Researcher: The binder covers a mostly helical surface of a DUF86 domain-containing protein from Rufibacter, where hydrophobic side chains lie among charged and polar ones.

The target is: MRNKQGDVQRLQHIADAISDIEAFTKGVTFDSFSSNRMMVLACVKCFEIIGEAAGHLSEETKAEYTSIDWRNVKAFRNLMVHEYFKVSDRLVWQIIESNLPDLKRVVAKAIAALNTNLD

The starting design, a 63-residue minibinder, is: MSAEELKRILSRLIVELLEMVARAANGGEPIDEEEVRRLIRRIERVADEYDDEAEREAARRRR

Computed backbone of the complex, before any changes:
């Protein structure tokens, strides 16, 4: 039986990293994003945290929230750190726009559900 | 092609890219590195086209 308390902490790490990406990119255009190497690297680091935490989620939690393909969340981190693919600022930006909102919503729901069950 | 259609294509291409990487990482078929790089370039081209088309559509609505 997996440790639900451990999953809450992993989901919280994901939520915090998403919040950081949103704070970094609030009101930012792609041109501003791509011109700011520190912002890009900070977002990449946040995606590494997200993917690492997602890879450690229990199978039970992943099976409950199938609207997110958790394999793809971990794959995004693997893509970011793999030197051969040379992930560009443009690709990082598009994944923020395409994937982050749904992940945020599901993670918030999962945290709320797990906290209710633990209380 | 409309900005809305381009946005849907981008979302689909990103999912396709992530699925390729996930299959290789999970012990599936060996990754086709050239195909992944081509898909990344295609995503970037479509993203540029989306930005251009979205700007043109916004300008038309302001008139």
């Amino acid at each position: 039986m997996r440790n639900k308390q451990g999953d809450v902490q992993r989901l919280q790490h994901i939520a915090d990293a998403i919040s950081d990406i949103e704070a970094f990119t609030k009101g930012v255009t792609f041109d501003s994003f791509s011109s700011n190497r520190m912002m890009v690297l900070a977002c990449v680091k946040c995606f590494e945290i997200i993917g690492e935490a997602a890879g450690h989620l229990s199978e039970e939690t992943k099976a409950e929230y199938t609207s997110i393909d958790w394999r793809n969340v971990k794959a995004f981190r693997n893509l970011m750190v793999h030197e051969y693919f040379k992930v560009s600022d443009r690709l990082v930006w598009q994944i923020i726009e395409s994937n982050l909102p749904d992940l945020k919503r599901v993670v918030a729901k999962a945290i709320a559900a797990l906290n209710t069950n633990l209380d | 092609m409309s900005a809305e259609e381009l946005k849907r294509i981008l979302s689909r291409l990103i999912v396709e890219l992530l699925e390729m990487v996930a299959r290789a990482a999970n012990g599936g078929e060996p990754i086709d590195e050239e195909e992944v790089r081509r898909l990344i370039r295609r995503i970037e081209r479509v993203a540029d086209e989306y930005d251009d088309e979205a700007e043109r559509e916004a300008a038309r609505r302001r008139r």

How do they meet?

Modeller: Two binder helices and their connecting loop lie across the target. Helix 1 reaches target residues including R71, A75, F76 and I95, while helix 2 runs past Y84, F85, R90 and L91. Every structure and binding effect here is inferred by computation, not observed. Each variant is made from, and compared with, the baseline, meaning the best design so far.

Researcher: Binder I14 rests against target Q94 and I95, and binder D48 forms a salt bridge with target R90. Weaker or stronger with I14R/D48A?

Modeller: Predicted weaker, with no reliable binding pose. Putting a charge beside hydrophobic I95 could hurt, as could removing the salt bridge, and the two cannot be separated.

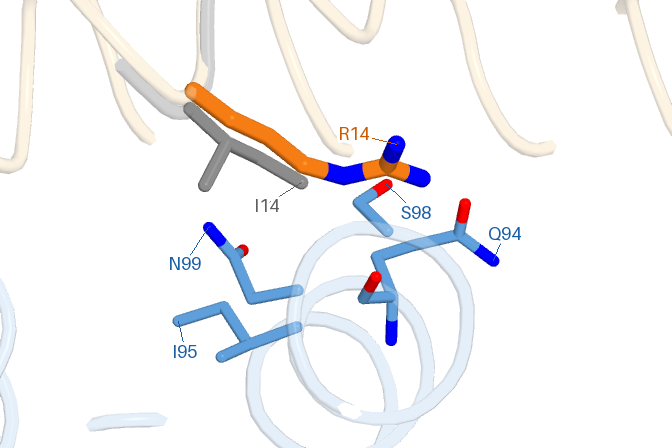
I14R near target Q94 and I95, overlaid on the earlier pose, with the old side chain gray, the new one orange and target residues blue. The close-ups each come from a single predicted structure, whose polar contacts are dashed; the text counts only contacts that most of the models share.

Researcher: Binder L10 grazes target Q94, while E44 hydrogen-bonds to target S88 and lies against R90. Does L10K/E44D bind more tightly or more loosely?

Modeller: Neither; it is predicted to bind about as well, so the baseline stays. K10 gains a hydrogen bond to target Q94 and a salt bridge with E97, but the shorter D44 loses S88 and hardly reaches R90. Gain and loss may cancel.

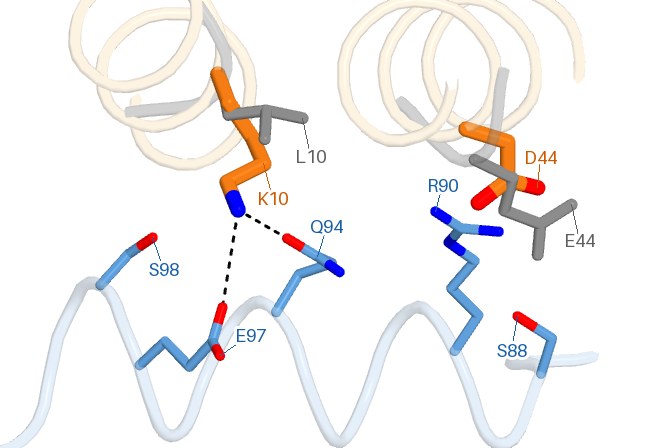
L10K/E44D with target S88, R90, Q94 and E97.

Researcher: I14L/E19Y/E33M changes the binder's contact with target Q94 and I95, an acid close to target D69, and a contact with target Y84, respectively. Which way does affinity shift?

Modeller: Downward, by prediction, and the pose is uncertain. Removing a like charge near D69 might seem helpful, but three edits arrive together and no contacts identify the cause.

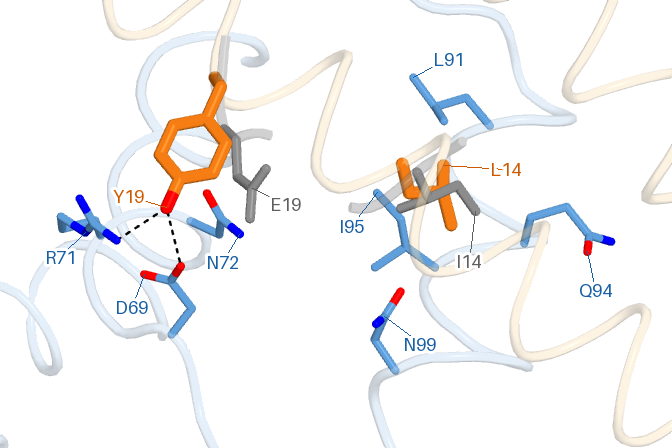
I14L/E19Y with target D69, Q94 and I95.

Researcher: Binder A22, on helix 1, sits against target R71. What is the expected outcome of A22I?

Modeller: Probably diminished binding, with no dependable pose. A hydrophobic side chain that branches right beside the backbone may fit poorly at this close, partly polar spot.

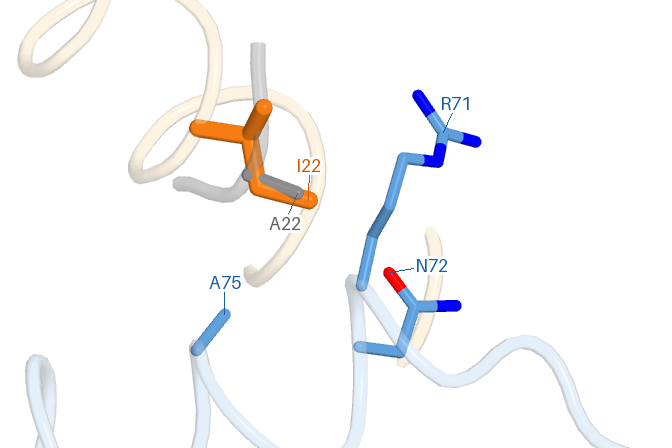
A22I with target R71, N72 and A75.

Researcher: Binder L17 packs against target L79 and L91, A22 against R71, and A47 against R90 and Q94. Weaker or stronger with L17A/A22M/A47S?

Modeller: Weaker in the prediction, which cannot place the binder with confidence. Trimming L17 plausibly leaves a gap between the target's two leucines, though either other edit could contribute.

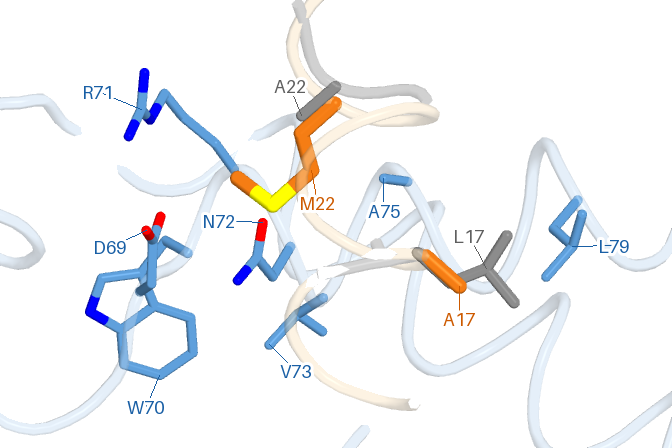
L17A/A22M overlaid on the earlier pose, with target R71, A75 and L79.

Researcher: On binder helix 2, A47 touches target R90 and Q94, and D51 pairs with R90. Is A47I/D51N tighter or looser?

Modeller: Looser, as modelled, and without a trustworthy pose. Isoleucine may crowd a space that suits alanine, and neutral asparagine cannot keep the salt bridge.

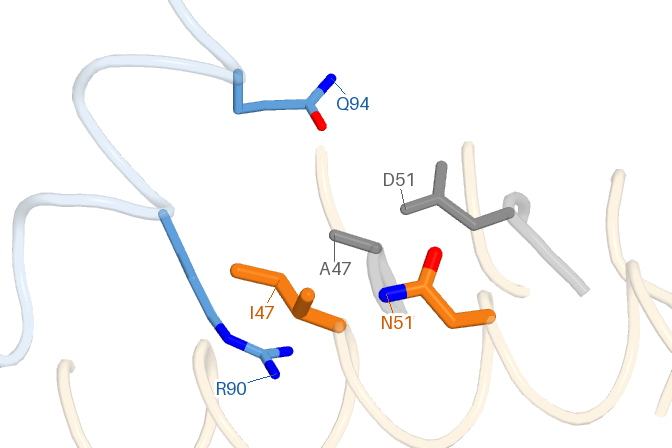
A47I/D51N with target R90 and Q94.

Researcher: Binder N26, on helix 1, only brushes target R71. In which direction does N26D move affinity?

Modeller: Upward; predicted affinity rises, and this becomes the baseline. D26 forms a salt bridge with R71, and binder V21 gains packing against target N78 and L79. Aspartate has nearly the shape of asparagine, so the added charge is the likely reason.

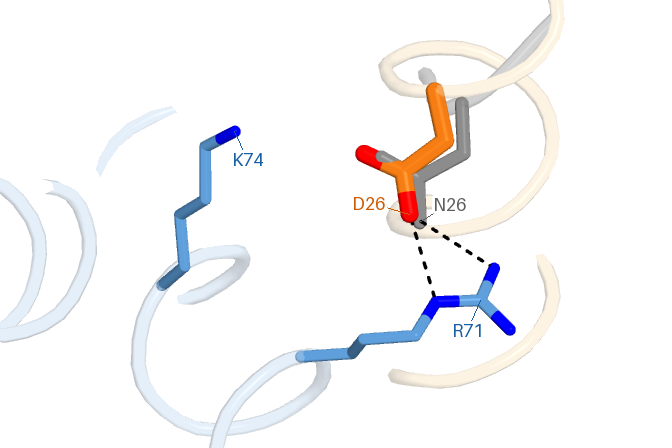
N26D with target R71 and K74.

Researcher: Binder L18 lies on target N72, A75 and F76, A22 touches R71, and Y50 has no steady partner. What is expected of L18F/A22S/Y50K?

Modeller: Probably improved binding, and all three edits carry forward. F18 keeps the leucine's contacts and also reaches target I95, K50 forms a salt bridge with target E97, and S22 makes only light contact. Fuller hydrophobic packing and the new charge pair may both help, although binder V21 loses target L79.

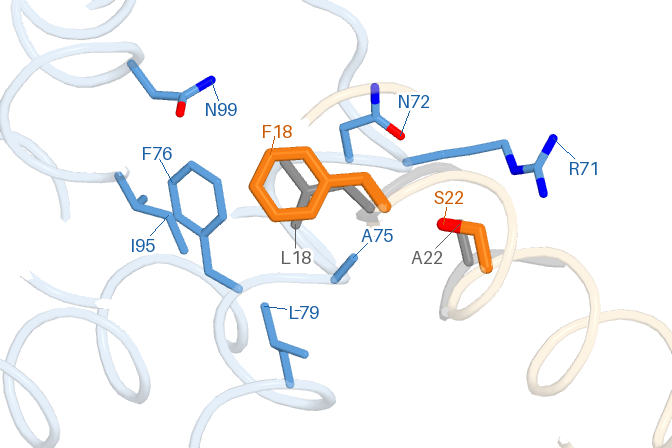
L18F/A22S with target R71, N72, A75, F76 and I95.

Researcher: Binder F18 now spans target N72, A75, F76 and I95. Weaker or stronger with F18I?

Modeller: Predicted weaker. I18 keeps the first three contacts but misses I95. Elsewhere, binder I14, E33 and I40 lose their packing on target Q94, Y84 and L91, respectively. This single edit suggests that the ring's reach helps seat the whole binder.

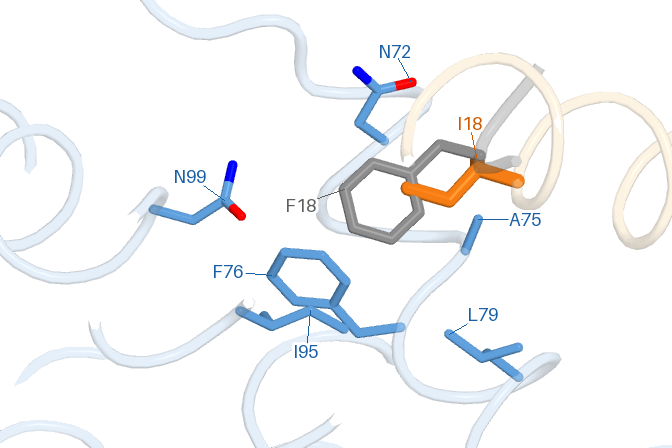
F18I with target N72, A75, F76 and I95.

Researcher: F18Y/A25R alters that same binder ring, along with an alanine that skims target N78. Tighter or looser?

Modeller: Much looser by prediction, with no convincing pose. The tyrosine hydroxyl may be buried without a partner, or the arginine may be repelled by target R71 and K74. Neither edit can be blamed alone.

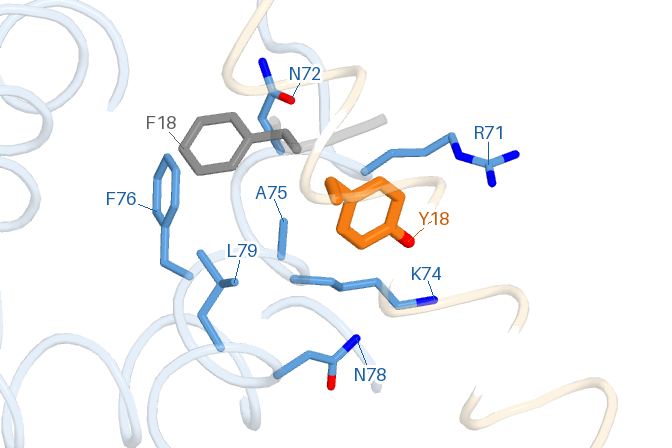
F18Y with target N72, A75, F76 and L79.

Researcher: Binder I40 contacts target L91, and E44 hydrogen-bonds to target S88 while resting on R90. Where does I40L/E44R take affinity?

Modeller: Downward; computed affinity drops. L40 adds target V87, and R44 trades the S88 hydrogen bond for a salt bridge with target D89. However, binder I31 and V36 lose target F85, and E33 loses Y84. The local gains seem to cost the grip on that aromatic pair.

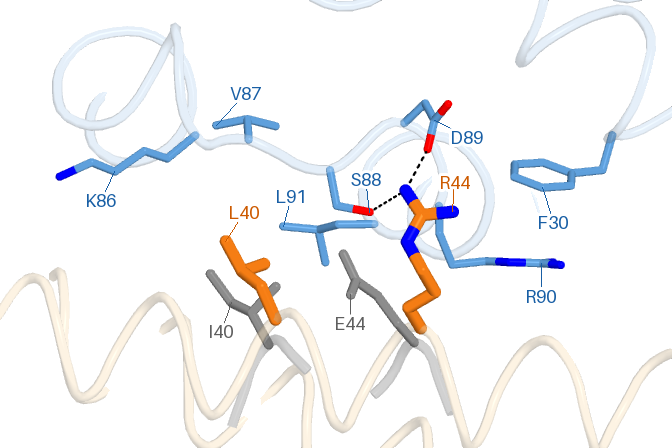
I40L/E44R with target V87, S88, D89, R90 and L91.

Researcher: Binder D51 pairs with target R90 but also sits near the like charge of target E97. What should we expect from D51W?

Modeller: Probably greatly diminished binding. The tryptophan packs against target F30 and W93, but the salt bridge is gone. That charge pair appears to be worth more than the aromatic contacts, though the ring's bulk may also interfere.

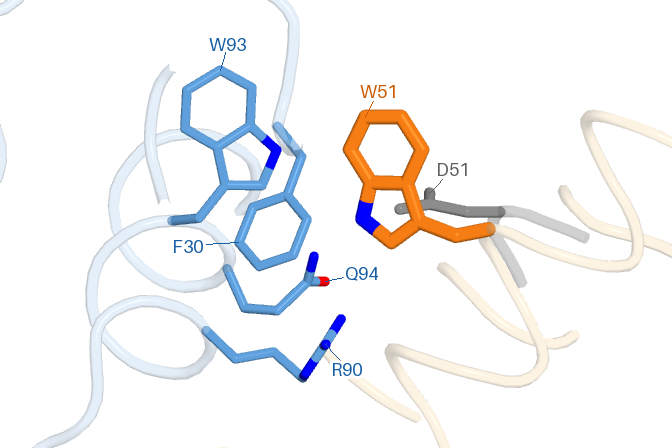
D51W with target F30, R90 and W93.

Researcher: In the baseline, binder L10 leans on target Q94, and I43 on target L91. Weaker or stronger with L10Y/I43D?

Modeller: Predicted far weaker, with no settled pose. Aspartate against a leucine would bury a charge without a partner, a plausible cause, although the larger residue at position 10 may share responsibility.

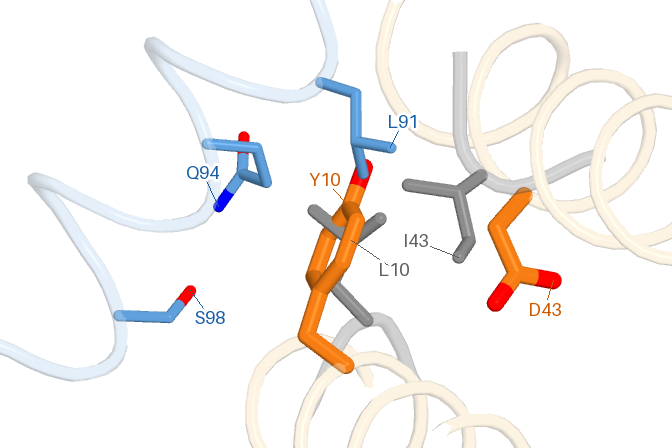
L10Y/I43D overlaid on the earlier pose, with target L91, Q94 and S98.

Researcher: Binder I40 meets target L91, and A47 lies against target R90. Does I40L/A47K bind more tightly or more loosely?

Modeller: Far more loosely, as computed, and the pose is unreliable. Lysine would bring length and positive charge next to R90. Still, I40L appears in an earlier weakened variant too, so it remains a suspect.

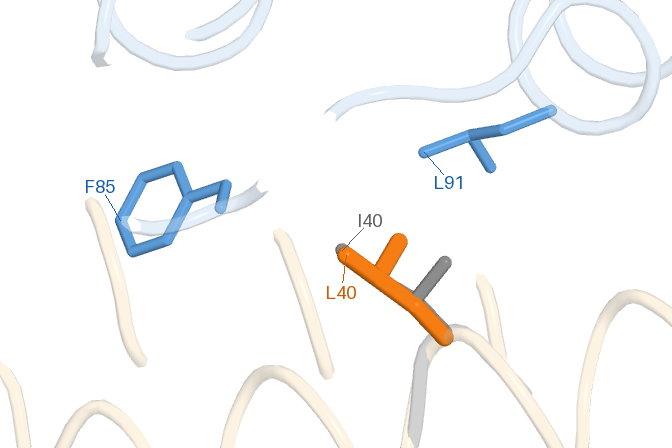
I40L overlaid on the earlier pose, with target F85 and L91.

Researcher: Binder I14 rests on target Q94, while S22 lightly touches target R71, N72 and A75. Which way does I14L/S22Q shift affinity?

Modeller: Sharply upward in the prediction, making this the baseline. Q22 packs along target R71, K74 and A75, and hydrogen-bonds to N78 and the A75 backbone. L14 makes only glancing contacts, including target L91 and I95. Binder F18 gains target N99, and V21 regains L79. Glutamine's flexible stem and polar tip seem to suit this edge, but leucine may also let the helix settle better.

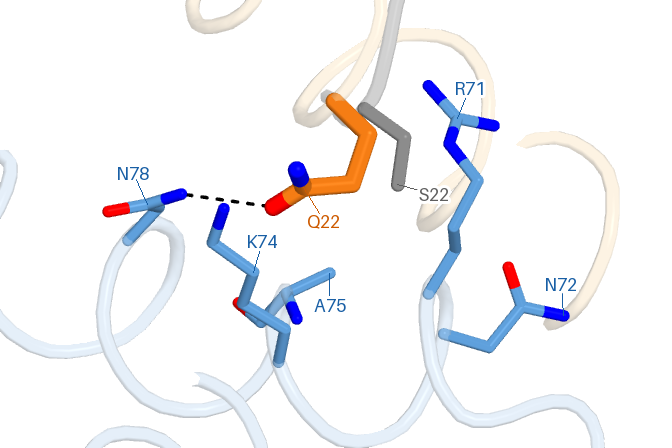
S22Q with target R71, K74, A75 and N78.

Researcher: Binder Q22 makes those contacts, and D48 still pairs with target R90. What is the expected result of Q22S/D48E?

Modeller: Probably unchanged binding, so the baseline stays. S22 makes just a hydrogen bond to the backbone of target R71, E48 scarcely touches R90, and binder I40 gains target F85. The contacts do not explain why so little changes, and the result cautions against crediting glutamine alone for the previous gain.

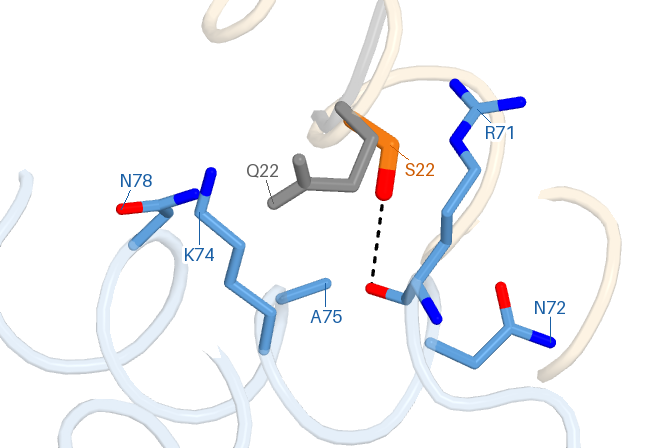
Q22S with target R71, K74, A75 and N78.

Researcher: Binder S11 has no steady target contact, and D48 has its salt bridge with target R90. Weaker or stronger with S11K/D48E?

Modeller: Predicted stronger, and both edits are kept. K11 merely grazes target S98, and E48 gives up the salt bridge for a faint contact. The interface offers no clear explanation. Lysine and glutamate generally favor helices more than serine and aspartate do, which might matter.

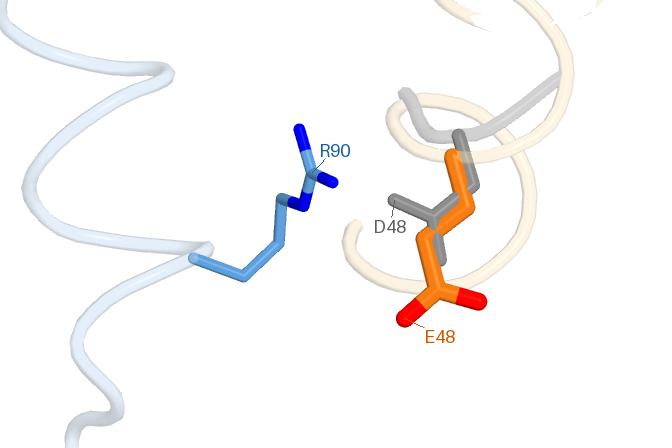
D48E with target R90.

Researcher: Which design is best overall?

Modeller: That last variant, carrying S11K/I14L/L18F/A22Q/N26D/D48E/Y50K. It has a confidently modelled interface and is predicted to bind far better than the start.

Its sequence is: MSAEELKRILKRLLVELFEMVQRAADGGEPIDEEEVRRLIRRIERVAEEKDDEAEREAARRRR

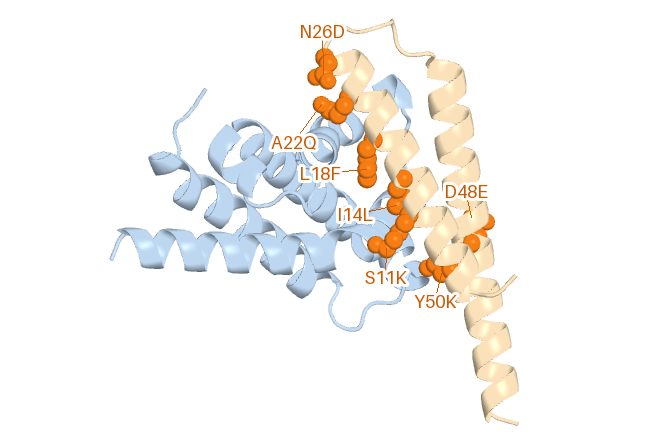
The final complex, with the target pale blue, the binder pale orange and side chains that differ from the start as orange spheres.

Researcher: What does this target want from a binder?

Modeller: The predictions favor a hydrophobic center with matched charges around it. At binder position 18 they favor phenylalanine, reaching from target A75 and F76 to I95. Binder L17, V21, I31, V36 and I40 cover target L79, F85 and L91 between them, and E33 rests on Y84.

At the rim, they favor acids at binder positions 26 and 51, facing target R71 and R90, which is the best-supported charge pattern. The best design also has K50 facing target E97 and E44 bonding to target S88, whereas the salt bridge from position 48 appears dispensable. Position 22 accommodates polar glutamine or serine, alongside leucine at 14.

Single edits argue against isoleucine at binder positions 18 and 22 and tryptophan at 51. Combined edits suggest, less firmly, avoiding charge at 14 or 43, shrinking L17, swapping I40 for leucine and enlarging A47. A new contact is of doubtful value if it costs the packing on target Y84 and F85 or the pairing of binder D51 with R90.